# A helical minibinder against a bacterial NifU domain

The surface this binder covered was built mainly from the target's helices: a hydrophobic patch of leucine, valine and isoleucine, bordered by polar and charged side chains. The target was a bacterial NIF system FeS cluster assembly NifU C-terminal domain-containing protein, and the binder was a helical miniprotein of 92 residues.

Here is the target sequence: MSDKKNTKKDVSIEEKIKKALEKVRPSLQADGGDVEFVSWDEKSGQVKVSLTGMCLHCPMSAITLEQGIAVEVKNAVPEVKSVVLG

And here is the starting binder: SESRAERLRRLMRAYLWLLEVIREAEKSPEPISPRTARRAKRILRELVRDPEMMGASMMARYMLTQAAENNPSAAELLEYLEEEKRRARAAQ

Computed backbone of the complex, before any changes:
């Protein structure tokens, strides 16, 4: 039994989350914002992200970005239960 | 008259409804109904014109860009959003 466990196609949940966030980043950057991964808590299913750029001035803008990012991340990574600002 | 807090809560609900419409459009090339499309356009215009809703318009643009690859109604909504953004910038 030749086993390459963990090496080729074993993408961690954290890596899947980061990949989903990378898909969103160019659109945010075009409008002067950005998003960064902060942490993944496997036990709670919670992802923390940080918003940077223009959205620091407007709390509602940060909230709407968080909600939209949550939709994208949960769609791409079913293990994620919640996305919050960290 | 509608208070600012009532307006922001209404726009948040409208935004979340809009995201669901876009997600459904991404799954299929079937056109969005004219009634739903008209409502989506009204919401997009409100999001673009309200500075507090800038994050919502940014996420709508992202999601419409994804959906537009497969759905012509999403492509139409994306074009409408981009036009409204151009109009808002020209009015400054």

Every structure and binding outcome here came from computation, and none was measured. Each trial made one or more substitutions in the baseline, meaning the best binder up to that point. At the outset, the binder's helix 3 lay across the hydrophobic patch, with helix 1 alongside.

## The start of helix 3 and its neighbors

Let's begin with G55H. This glycine, near the start of helix 3, hydrogen-bonded through its backbone to target S61. Versus the baseline, G55H was predicted to bind far worse. No reliable binding arrangement emerged, so we can only infer that the helix sat too close to the target to admit a ring.

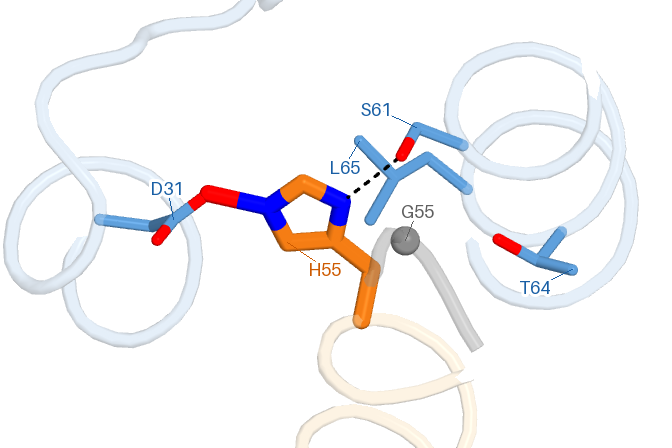
G55H, with the old residue in gray, the new one in orange, and target D31, S61, T64 and L65 in blue. Dashes in these pictures mark polar contacts in a single prediction; a bond that most other predictions lack is treated as absent in the text.

Trial 2 combined L16A and M59E. On helix 1, L16 grazed target Q67, while M59 on helix 3 rested against target L65, G68 and I69. Predicted binding under this pair was severely impaired, and the binder could not be placed with confidence. Burying a charge in a hydrophobic patch was a likely cost, though the alanine may have contributed.

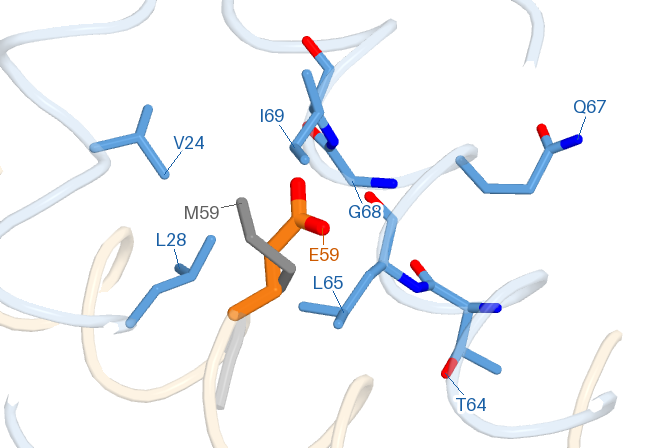
M59E laid onto the earlier pose, with target V24, L28, T64, L65, Q67, G68 and I69.

Trial 3 returned to the glycine that bonded to target S61, with G55V. Computed affinity turned out far lower, again without a dependable pose. Even a modest branched side chain seemed too much, and valine is also a mediocre helix former.

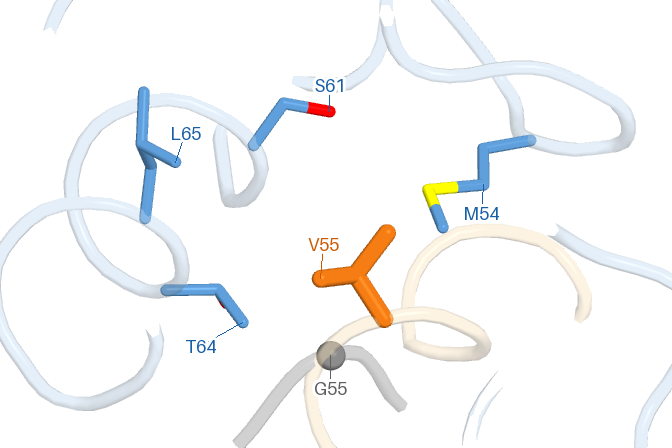
G55V beside target M54, S61, T64 and L65.

## Helix 1 and the periphery

Trial 4 paired M12E with Y62F. M12 on helix 1 touched target T64; Y62 on helix 3 lay against target K23, V24, S27 and E72, hydrogen-bonding to that glutamate. Given both changes, modelled binding dropped. The binder shifted, E12 met target P59, M60 and I63, and F62 lost target E72. The missing hydroxyl could explain that lost bond, but either substitution might have caused the decline.

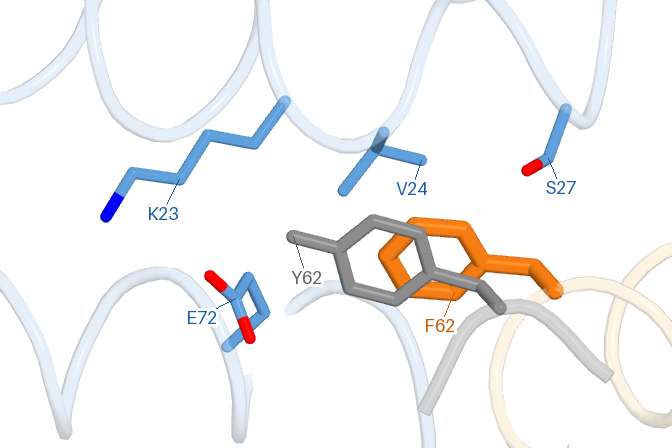
Y62F with target K23, V24, S27 and E72.

Trial 5 changed that same methionine, resting on target T64, by itself: M12N. Against the baseline, it was predicted to bind far better. The asparagine touched target M60 and hydrogen-bonded to target Q67, and binder L16 settled against Q67 too, although binder L8 and E52 let go of M60. A short, neutral amide apparently suited this partly polar spot. M12N was carried forward.

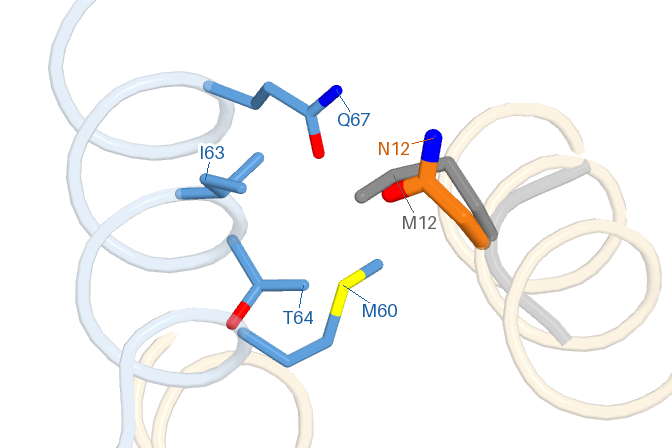
M12N among target M60, I63, T64 and Q67.

Trial 6, E76R, reversed a charge on helix 4, at a position with no lasting target contact. Predicted binding was essentially preserved. The arginine found no steady partner either, probably being too distant, and binder M58 lost its touch on target L65 at no evident cost. The baseline kept E76.

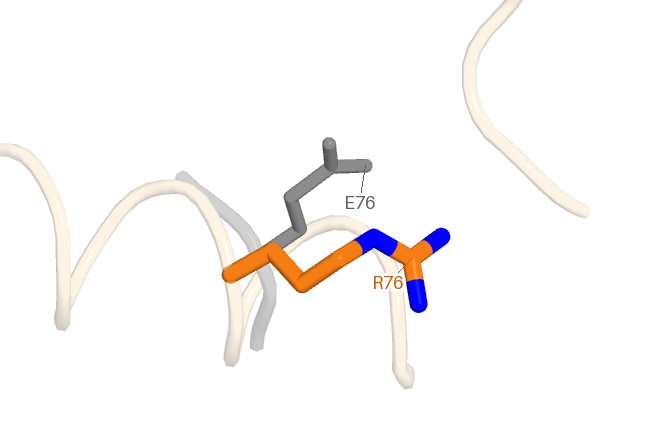
E76R, with no target residue close enough to draw.

## Around the methionines of helix 3

Trial 7 brought N12H and M59Y. N12 held target M60 and Q67, and M59 now nestled among target V24, L65, G68 and I69. Expected affinity came out far lower, with no trustworthy pose. Histidine may have broken the bond to Q67, tyrosine may have crowded the patch, or both.

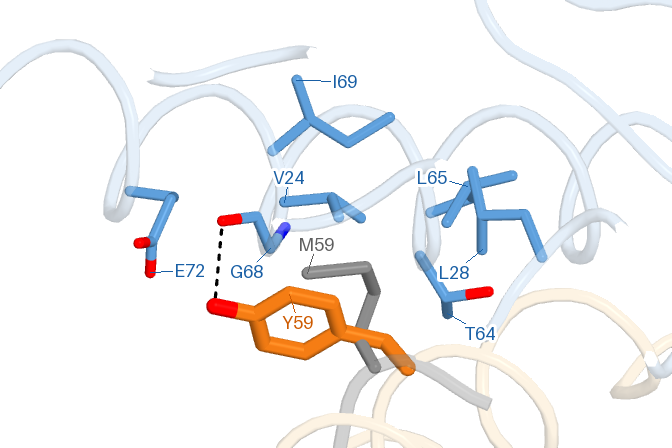
M59Y with target V24, L28, T64, L65, G68, I69 and E72.

Trial 8 put M59F into that same patch, along with M54H, where the binder's backbone bonded to target S61. With these substitutions, predicted binding fell. F59 kept the methionine's partners, but H54 only brushed target D31 and S61, and binder M58 and M63 lost target L65 and V71, respectively. A ring could apparently fit at 59, perhaps at its neighbors' expense, though the histidine could equally have been responsible.

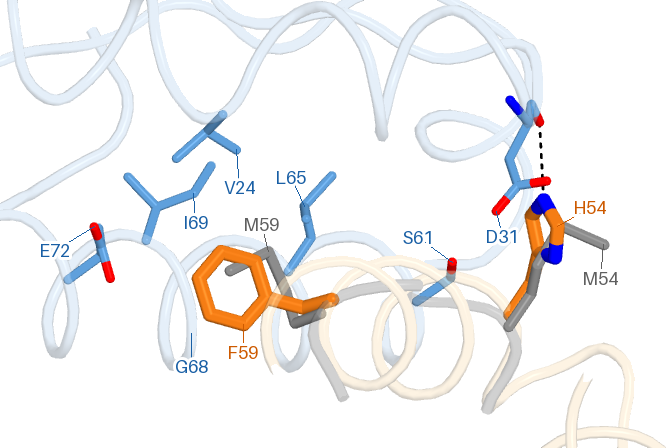
M59F and M54H with target V24, D31, S61, L65, G68, I69 and E72.

Next door, trial 9 made M58F, replacing a methionine that lay across target L28, D31 and L65. Compared with the baseline, it bound far worse in the prediction. Phenylalanine retained only D31, and binder M54 lost its backbone bond to target S61. A flexible chain presumably reached the leucines where a rigid ring could not.

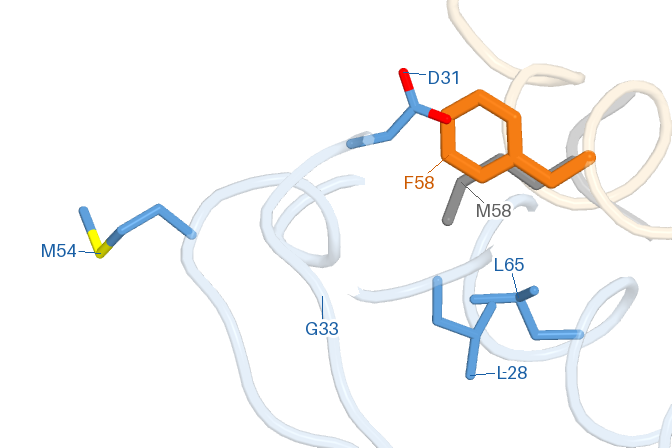
M58F near target L28, D31, G33, M54 and L65.

## The face formed by helices 1 and 3

Trial 10 was L16P, at the helix 1 leucine leaning on target Q67. Modelled binding was greatly impaired. The pose moved, the proline met target I63, and hydrogen bonds from binder N12 and Y15 disappeared. Proline lacks the backbone hydrogen a helix needs, so it probably distorted this stretch.

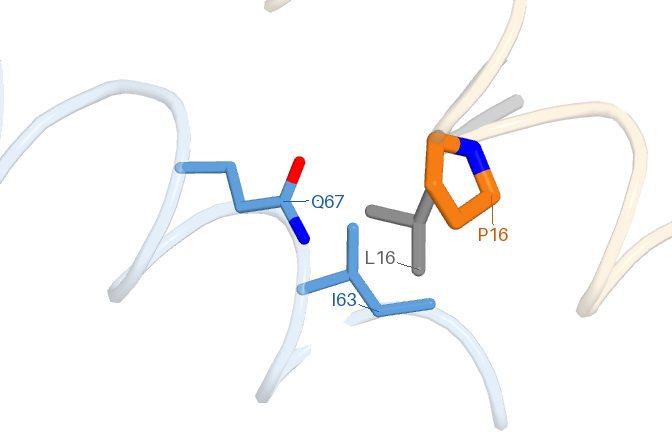
L16P with target I63 and Q67, the old binder laid onto the new pose.

Trial 11 made G55W, at the glycine whose backbone bonded to target S61. Predicted affinity turned out far lower. Tryptophan reached target L28, L51, S61 and T64, and binder R89 gained a salt bridge to target D31, but the binder had shifted, losing hydrogen bonds from its N12 and Y15. Notice that new contacts did not make a better interface. As with histidine and valine, there seemed to be no room in the original pose.

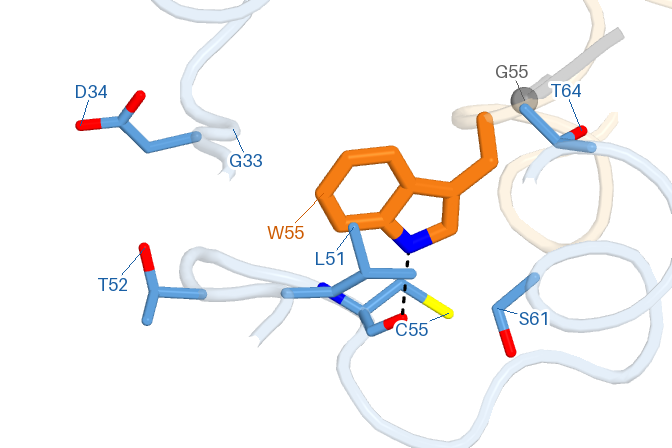
G55W with target G33, D34, L51, T52, C55, S61 and T64.

Trial 12 joined Y15E and E52S. Y15 on helix 1 rested on target T64 and hydrogen-bonded to the backbone of T64 and G68; E52, in a binder loop, bonded through its backbone to target S61. Given this pair, computed binding dropped steeply, leaving no credible pose. Serine could in principle keep backbone bonds, which made the lost tyrosine the likelier cause.

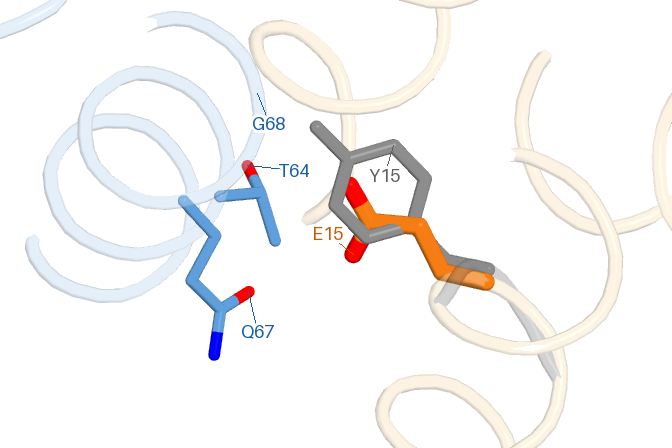
Y15E laid onto the earlier pose, beside target T64, Q67 and G68.

Trial 13 combined N12M, at the partner of target M60 and Q67, with M59Y in the hydrophobic patch. Versus the baseline, the variant was expected to bind far worse. M12 went back to target T64, giving up Q67. Y59 bonded to the backbone of target G68 but lost V24 and I69. Undoing trial 5 could account for much of this, so the tyrosine's share remained uncertain.

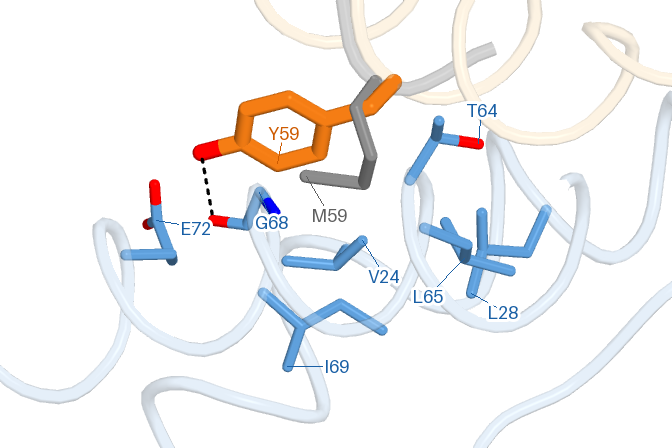
M59Y among target V24, L28, T64, L65, G68, I69 and E72.

Trial 14 paired M59Y with Y62F, changing both the methionine in the patch and the tyrosine bonded to target E72. Predicted binding was heavily impaired, and no convincing pose appeared. N12 was intact this time, suggesting that extra polar bulk at 59, the missing hydroxyl at 62, or both could unseat helix 3.

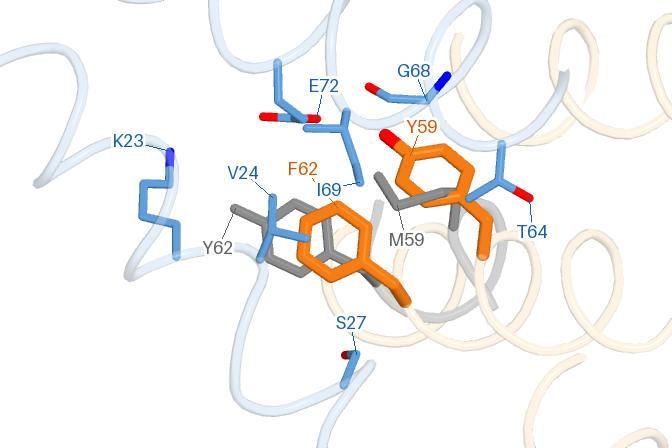
M59Y and Y62F with target K23, V24, S27, T64, G68, I69 and E72.

Trial 15 moved along helix 1 with L19N and R23H. L19 skimmed target G68 and V71, and R23 touched and hydrogen-bonded to target N75. Modelled affinity proved far lower. N19 made only glancing contacts, H23 touched N75 without the bond, and several helix 3 contacts vanished. Arginine's reach or leucine's support of the binder's fold may have mattered.

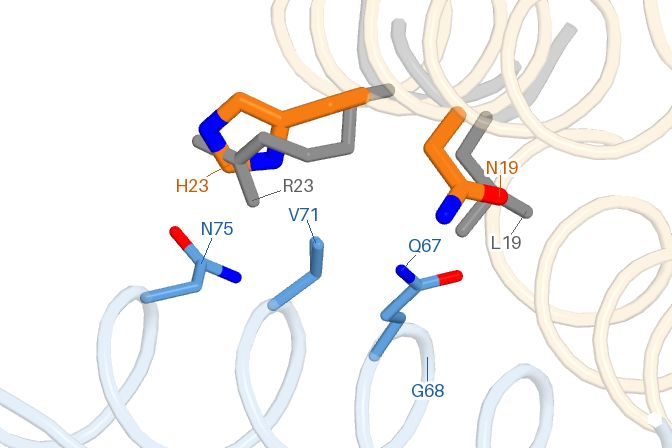
R23H and L19N with target Q67, G68, V71 and N75.

Trial 16 made Y15W and E52D, at the tyrosine bonded to target T64 and G68 and the loop residue bonded to target S61. With both in place, predicted binding stayed about level. W15 kept its packing and bond to T64, D52 kept a backbone bond to S61, and binder L19 closed onto target Q67, G68 and V71. Those gains perhaps offset losses that included the bond from binder Y62 to target E72. Neither substitution was kept.

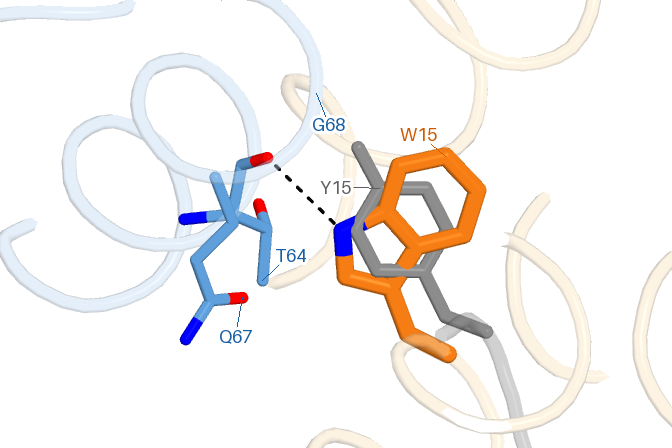
Y15W beside target T64, Q67 and G68.

Trial 17 introduced Y15S and M59V, shrinking the side chains on target T64 and in the hydrophobic patch. Relative to the baseline, this was computed to bind far worse. The binder had no reliable placement, plausibly because neither short side chain could span the gap to the target.

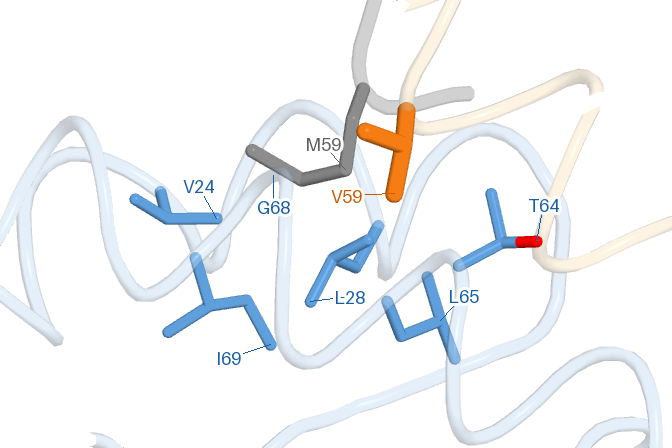
M59V with target V24, L28, T64, L65, G68 and I69.

## The polar edge beside helix 3

Trial 18 made S57T and Q66E, both on helix 3. S57 had no persistent target contact, and Q66 just reached target K23. Predicted binding under this pair was improved. E66 formed a salt bridge with K23, T57 stayed out of steady contact, and binder R61 gained a hydrogen bond to target S27, while a few contacts, including that of binder G55 with target S61, were lost. Charge pairing was the natural explanation, although threonine's part was not tested separately. Both joined the baseline.

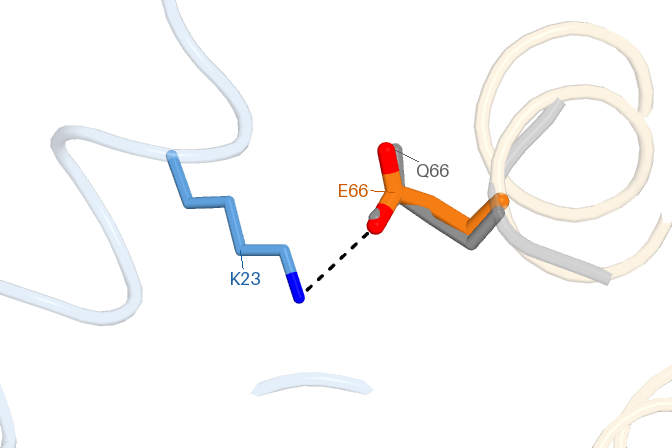
Q66E beside target K23.

Trial 19 combined N12M and Y62F. N12 engaged target M60 and Q67, while Y62 lay on target V24, S27 and E72, bonding to the glutamate. Given these substitutions, expected binding dropped sharply. M12 returned to target T64, and F62 kept its packing, but the hydrogen bonds to Q67 and E72 were gone, as was the one binder R61 had just gained. Judging from trial 5, losing the asparagine probably explained much of this. The baseline stood.

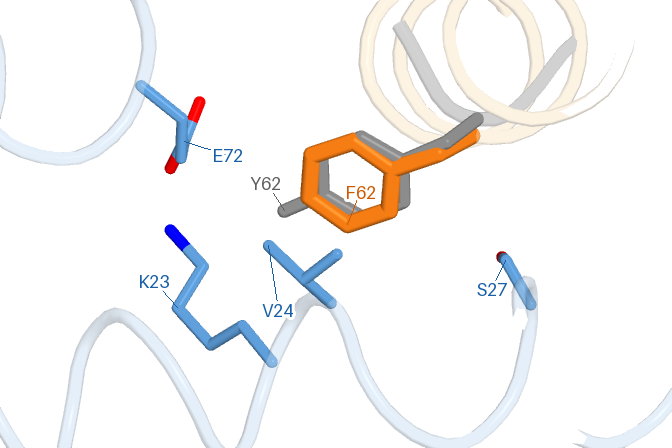
Y62F among target K23, V24, S27 and E72.

## The interface as a whole

The best design came from trial 18. It carried M12N, S57T and Q66E, had a confidently modelled interface, and was predicted to bind far better than the start.

Here is its sequence: SESRAERLRRLNRAYLWLLEVIREAEKSPEPISPRTARRAKRILRELVRDPEMMGATMMARYMLTEAAENNPSAAELLEYLEEEKRRARAAQ

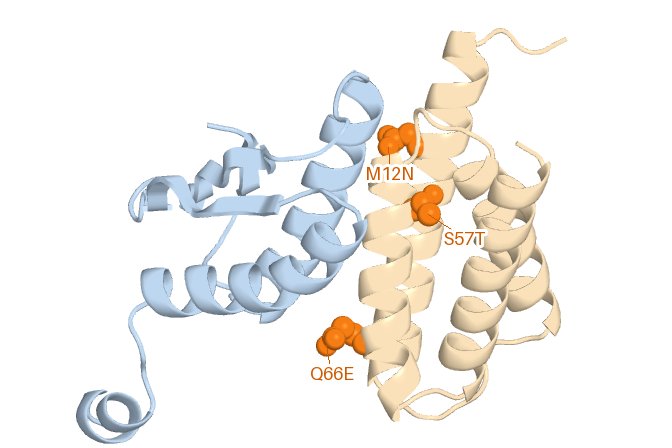
The whole final complex, with the target pale blue, the binder pale orange, and side chains that differ from the start as orange spheres.

So what did this target want? At the center, the predictions favored glycine at binder position 55 and flexible, hydrophobic methionines at 58 and 59, over target V24, L28, L65 and I69. The evidence at 59 was less direct, since it never changed alone.

Around that center, they favored well-matched polar groups. The clearest was asparagine at binder position 12, facing target Q67. Paired substitutions also supported a large, hydrogen-bonding aromatic at 15 against target T64, tyrosine at 62 near target E72, glutamate at 66 opposite target K23, and keeping binder L19 and R23. The binder's loop held target S61 through its backbone and accepted aspartate at 52.

The predictions argued against bulk at binder position 55, a rigid ring at 58 and proline within helix 1, and, more tentatively, against a charged, short or aromatic side chain at 59.